The site on this Cytophagales cupin domain-containing protein posed a problem of mixed chemistry. Its strands and neighboring loops presented aromatic and aliphatic side chains among polar and charged ones, so a binder had to cover the greasy surface without stranding groups that needed water or a partner. The starting design was a helical minibinder of 71 residues. Structures and outcomes were all computed, with each effect judged by a prediction model's score for the interface and nothing measured in a lab.

Target: MEINAQNKIVRNELQNINVEKREVSLIRIVEIEFQAGQNAPLHNHPCPIVGQIVSGTCLVQIDGENPQFLKSGDTFYEPANTQIIHFDNYSQTEPMKFIAYYLTNGEKDLTEILETKEK

Starting binder: DEELMRRMIEDAKKNPDDPKFLKGLLVSAAAFMVESGEKNKSLIKDLKEQFKLYPDLQNEDYEEFIKEYGQ

Structure prediction before any mutation:
Amino acid sequence: MEINAQNKIVRNELQNINVEKREVSLIRIVEIEFQAGQNAPLHNHPCPIVGQIVSGTCLVQIDGENPQFLKSGDTFYEPANTQIIHFDNYSQTEPMKFIAYYLTNGEKDLTEILETKEK
Amino acid sequence: DEELMRRMIEDAKKNPDDPKFLKGLLVSAAAFMVESGEKNKSLIKDLKEQFKLYPDLQNEDYEEFIKEYGQ
Repeated sequence: MEINAQNKIVRNELQNINVEKREVSLIRIVEIEFQAGQNAPLHNHPCPIVGQIVSGTCLVQIDGENPQFLKSGDTFYEPANTQIIHFDNYSQTEPMKFIAYYLTNGEKDLTEILETKEK
Repeated sequence: DEELMRRMIEDAKKNPDDPKFLKGLLVSAAAFMVESGEKNKSLIKDLKEQFKLYPDLQNEDYEEFIKEYGQ
């Protein structure tokens, strides 16, 4: 709820995320584009990631949570060391673009691909 | 985007293994139709039919969808 009596600056909270306390010494900001129908493999990250969909439609599912369909302007959060079940461009005809902010402490490998042996 | 919503409905009809995924498909399609002012009667009817098959999934987004389009 905005309580600014002057109404000159409008603030709209998009997400409020509780993150385990950690040291962050290097933030990497990456613009990523998925082609139509492109899906991320099952993966995790050693650091938390926040981001925002620039264009297109993203299917996101964090292990243990409900899937969400995100559109342009929607934000997302990928917790550290948690399986990302889906991070997919759900459109079969249009690309999807997003910006990801990796909150790192100098980790060099920011994504670990997890092999799915069986479905 | 009618193509996106059509795919959501078609994927729901395939009975995905993950009940949470099925809910995500139907709930998101409902929200997207309301936001876009969808007018394709065939798509609207198809979504209504899917929610009738899964009454447990009728949440706030479904309630807004029915308010907009009728039962």

Every replacement was in the binder, and each variant was built on and compared with the reference, the best design up to that point.

## Variant 1: L4E/D11E

In the binder's first helix, L4 lay against target T57 and Y90, and D11 hydrogen-bonded to Y90. Replacing both with glutamate was inferior by the score, and no reliable pose emerged. A charge in place of leucine may have been costly to bury, or the longer acid at 11 may have missed its partner.

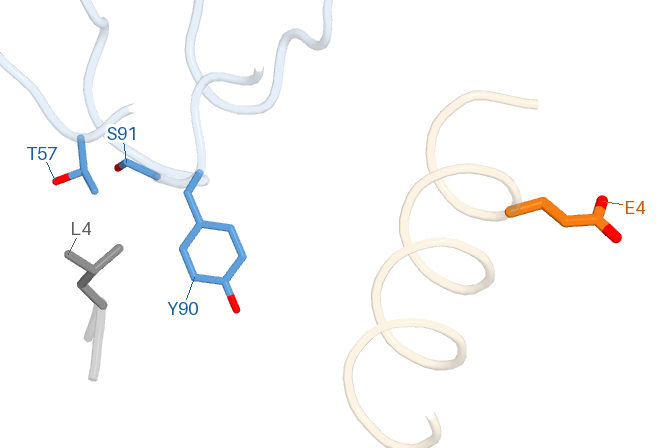
L4E, overlaid on the earlier pose near target T57, Y90 and S91, with the old side chain gray, the new orange and target residues blue. Throughout, dashed lines are the polar contacts of just the one model drawn; the discussion ignores those that don't recur across predictions.

## Variant 2: R7I/D18G/F21S

Binder R7, in helix 1, touched target Y90 and Q92 and hydrogen-bonded to the Y90 backbone. F21, in helix 2, covered target L59, P67 and F69, while loop residue D18 had no lasting contact. The modelled interface deteriorated, leaving the binder's placement uncertain. Losing either a hydrogen-bond donor or a broad aromatic surface could explain this.

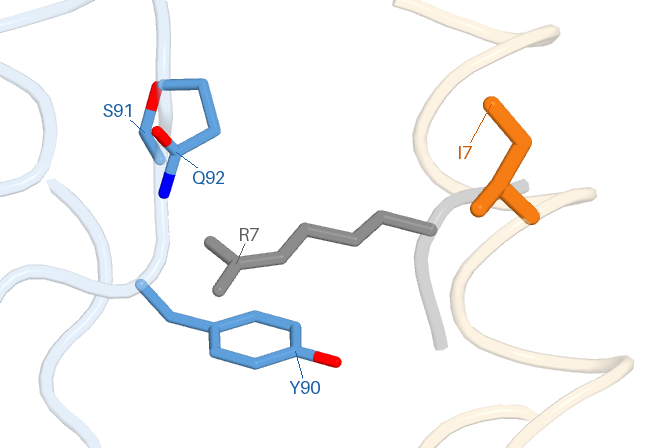
R7I, overlaid on the earlier pose beside target Y90, S91 and Q92.

## Variant 3: R7L/F32Y

Here R7 gave up its place by target Y90 to leucine, and F32, which met target F69 and K71 from helix 2, gained a hydroxyl. The variant was inferior and could not be docked convincingly. Leucine cannot supply arginine's side-chain hydrogen bond, though the tyrosine may also have contributed.

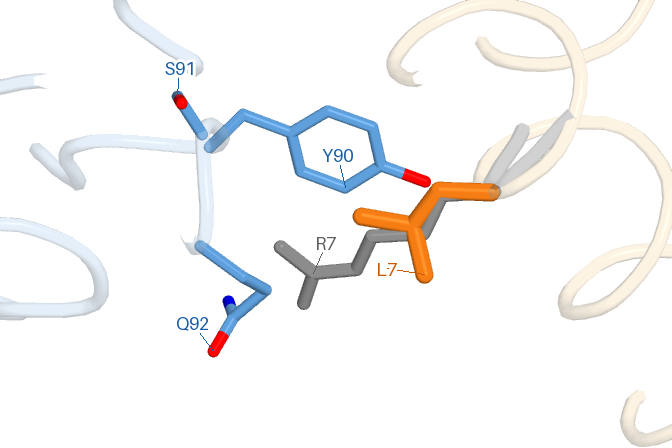
R7L, overlaid on the earlier pose beside target Y90, S91 and Q92.

## Variant 4: G24A/L57I

G24, in helix 2, only grazed target F69, and the binder's loop residue L57 made no regular contact. The modelled interface improved, and this became the reference. A24 now rested on target P67 and F69, while I57 stayed clear. The added methyl plausibly filled a small gap and steadied the helix, although it was not tested alone.

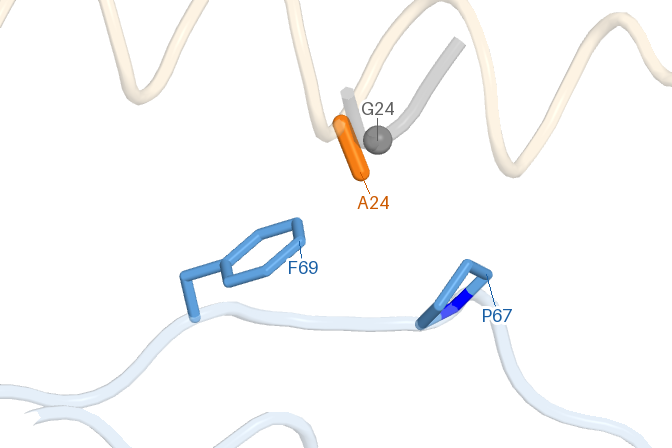
G24A with target P67 and F69.

## Variant 5: M8P/D11E/A24G

M8, in helix 1, bridged target F69 and Y90, D11 bonded to Y90, and A24 touched P67 and F69. The result was far inferior by the score, with no dependable pose. Proline probably disrupted the helix while shrinking a hydrophobic contact, and the other replacements may have compounded the damage.

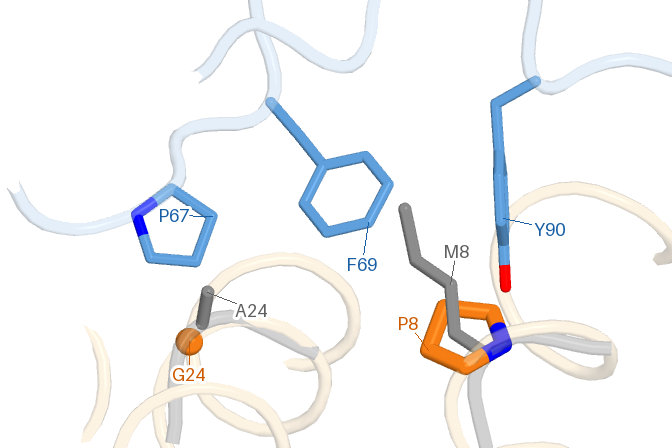
M8P and A24G, overlaid on the earlier pose with target P67, F69 and Y90.

## Variant 6: L4I/K20P

L4 sat on target T57 and Y90, and K20, early in helix 2, lay against N66 and P67. This variant was superior and took over as the reference. I4 kept leucine's partners and added target S91, whereas P20 retained only N66. Isoleucine's branching may have fitted the loop better, and proline, often comfortable in a helix's first turn, may have stiffened it.

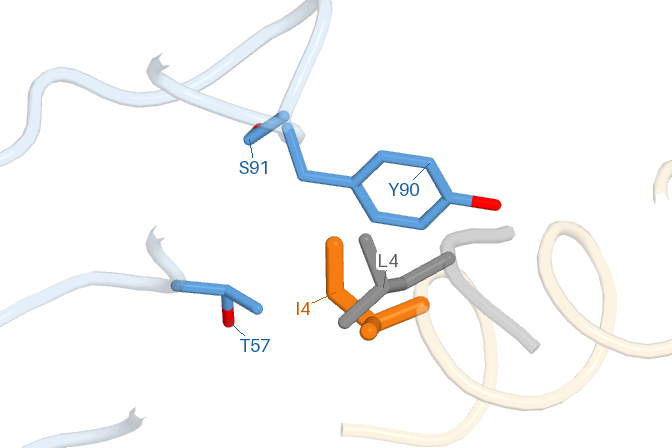
L4I with target T57, Y90 and S91.

## Variant 7: K23R/L53K

Neither K23 in helix 2 nor L53 in helix 3 consistently touched the target. The score was essentially unchanged, so the reference stood. Both new side chains also stayed out of the interface, which presumably explained the tolerance.

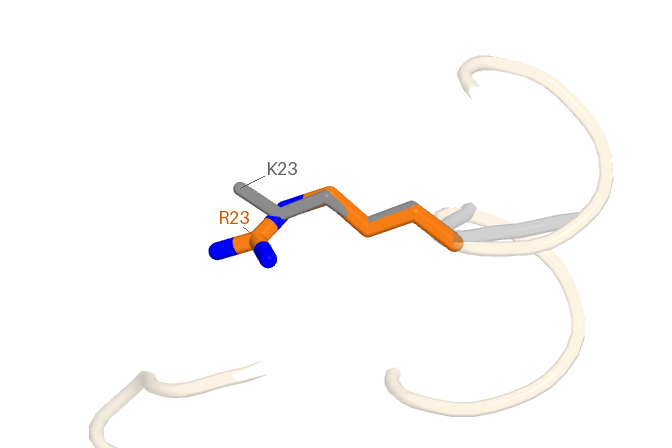
K23R, with no target residue close enough to draw.

## Variant 8: P20K/F32N/E35K

Along helix 2, P20 touched target N66, F32 now lay on T57 and K71, and E35 formed a salt bridge with K71. The modelled interface deteriorated sharply and lost any well-defined pose. Since earlier references had accommodated K20, the likelier causes were the missing ring at 32 and a positive charge at 35 facing the target's lysine.

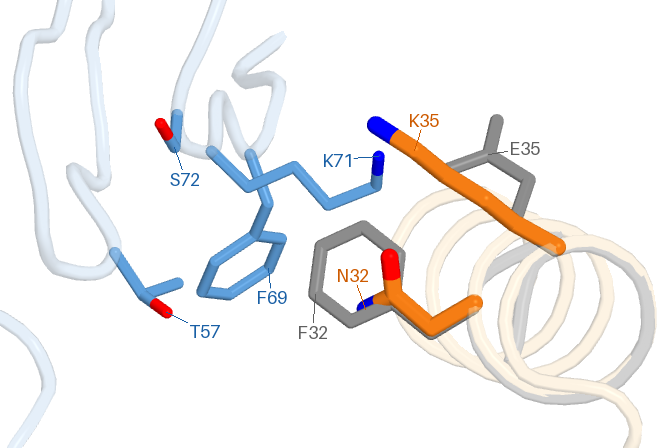
F32N and E35K, overlaid on the earlier pose with target T57, F69, K71 and S72.

## Variant 9: R7F/L25I/E35Y

In the reference, R7 rested on target Y90 and Q92, L25 in helix 2 met F69, and E35 paired with K71. This combination was far inferior, and its binding mode was unresolved. Tyrosine could not reproduce the salt bridge, but the loss of arginine or the altered branching at 25 could also have mattered.

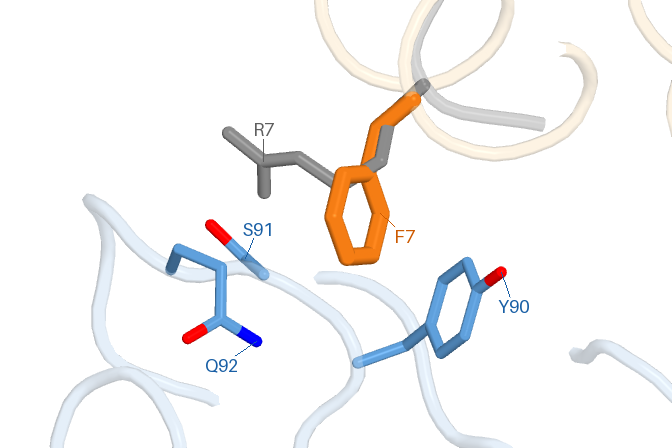
R7F with target Y90, S91 and Q92.

## Variant 10: E3K/R7S/F21Q

E3, in helix 1, merely brushed target T93, while R7 lay on Y90 and Q92, and F21 spanned L59, P67 and F69. The modelled interface deteriorated greatly, yielding no credible pose. Serine was probably too short to stand in for arginine, and glutamine too polar for the hydrophobic patch.

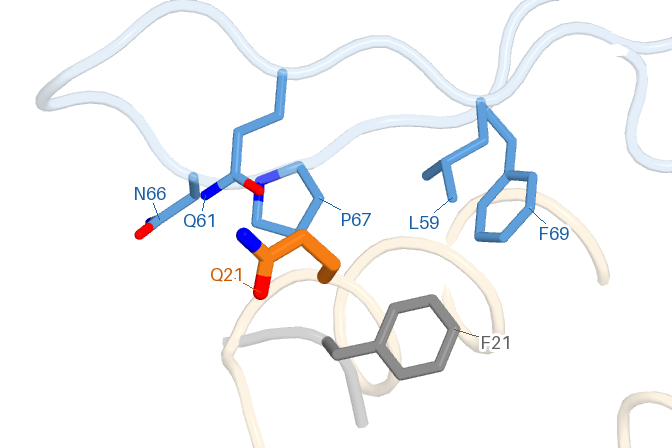
F21Q, overlaid on the earlier pose with target L59, Q61, N66, P67 and F69.

## Variant 11: M5I/K23R/Q50L

M5, K23 and Q50, one in each of the first three helices, all lacked persistent target contacts. The variant was superior by the score and became the reference. The new side chains made none either, but the backbone of binder R7 gained a hydrogen bond to target Y90. K23R had been in a neutral variant, so better packing within the binder by I5 or L50 seemed possible, though the contacts did not establish a cause.

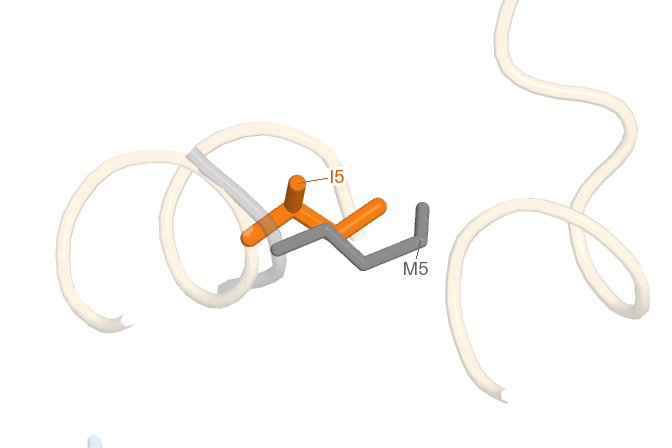
M5I, with no target residue within drawing range.

## Variant 12: M8D/F21E/A24L

All three original residues touched target F69, with M8 also reaching Y90, and F21 reaching L59 and P67. The variant proved far inferior, without a trustworthy pose. Two carboxylates on this nonpolar surface would be expensive to strip of water, and leucine may have overfilled the space at 24.

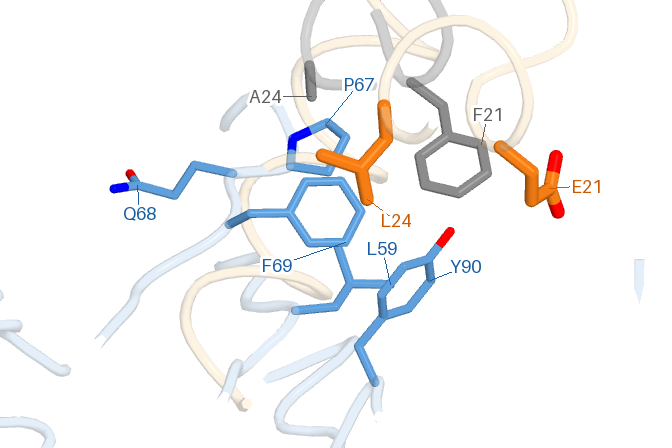
F21E and A24L, overlaid on the earlier pose with target L59, P67, Q68, F69 and Y90.

## Variant 13: D1K/M8A

The binder's terminal D1 had no stable contact, whereas M8 lay against target F69 and Y90. The modelled interface deteriorated severely, and no firm placement remained. Alanine suits helices, so the likely problem was lost side-chain bulk by the two rings, although the charge reversal at position 1 was not separately tested.

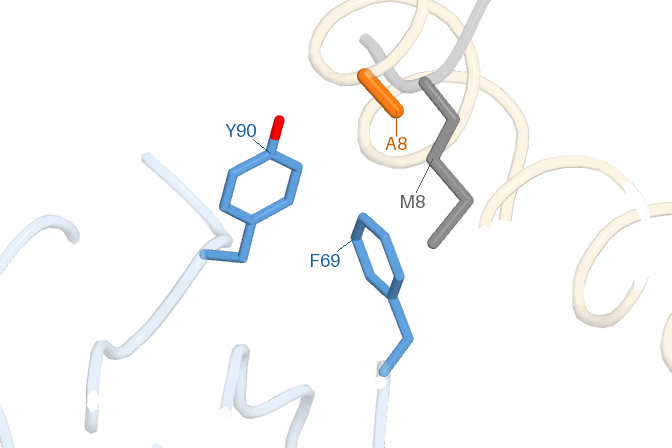
M8A with target F69 and Y90.

## Variant 14: D17N/S36G

Loop residue D17 and helix 2 residue S36 had no regular target partners. The variant was inferior by the score. N17 and G36 gained no partners, so the contacts offered no explanation; an effect on the binder's own fold was conceivable.

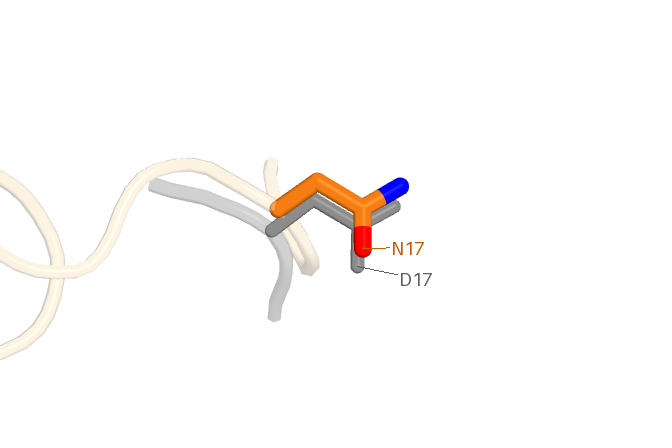
D17N, with no target residue near enough to show.

## Variant 15: D1S/L53K

Neither D1 at the terminus nor L53 in helix 3 engaged the target consistently. The modelled interface held about level, and the reference was retained. S1 and K53 remained unengaged, while binder P20 picked up target P67 without evident benefit. Position 1 apparently did not require an acid, which strengthened the suspicion of M8A in variant 13.

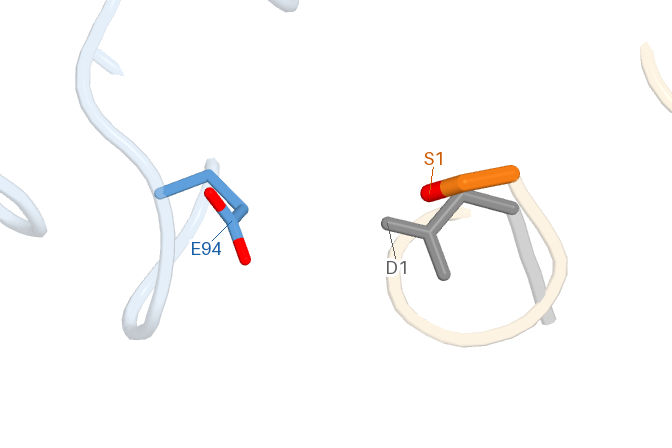
D1S with target E94.

## Variant 16: R7F/F32Y

R7 lay against target Y90 and made hydrogen bonds with it, involving the backbone on each side, while F32 rested on T57 and K71. The variant was far inferior by the score. F7 touched target Y90 and Q92 but made neither hydrogen bond. Y32 bonded to target T57 and still met K71, and binder L25 reached Y90, but the salt bridge from E35 to K71 disappeared. The new contacts apparently did not repay the lost polar ones.

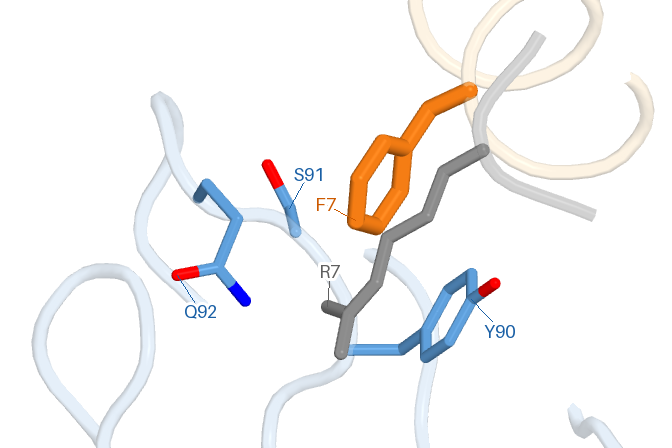
R7F with target Y90, S91 and Q92.

## The resulting design

The best design was variant 11, carrying L4I/M5I/K20P/K23R/G24A/Q50L/L57I. It was far superior to the start by the score, and its interface was predicted with confidence.

Final binder: DEEIIRRMIEDAKKNPDDPPFLRALLVSAAAFMVESGEKNKSLIKDLKELFKLYPDIQNEDYEEFIKEYGQ

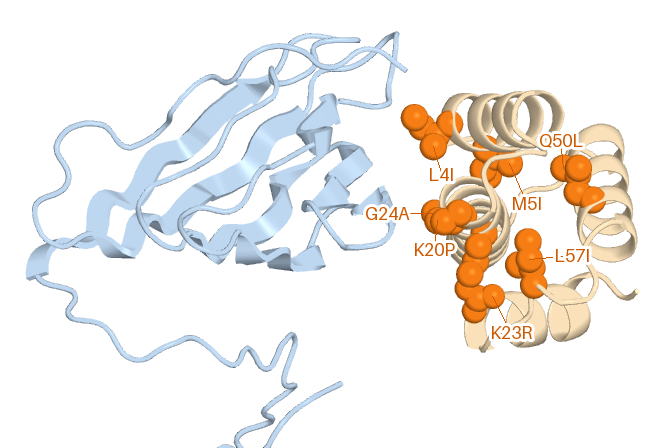
The whole final complex, with the target pale blue, the binder pale orange and side chains differing from the start as orange spheres.

## What the target asked of a binder

The predictions favored a hydrophobic cover around target F69: a long nonpolar side chain at binder position 8, an aromatic at 21, alanine at 24 and leucine at 25, with small S28 alongside. Target Y90 was best served by nonpolar I4 and M8 together with hydrogen bonds from R7 and D11. At the edges, the favored design placed P20 by target N66, F32 over T57 and K71, and acidic E35 opposite K71.

The predictions argued against putting charged or polar groups on the hydrophobic patch, shortening M8, placing proline inside helix 1, or giving up the salt bridge. Every variant that replaced R7 was also inferior. Because replacements always came in groups, these preferences remained inferences about individual positions, and residues outside the interface could not be assumed to be neutral.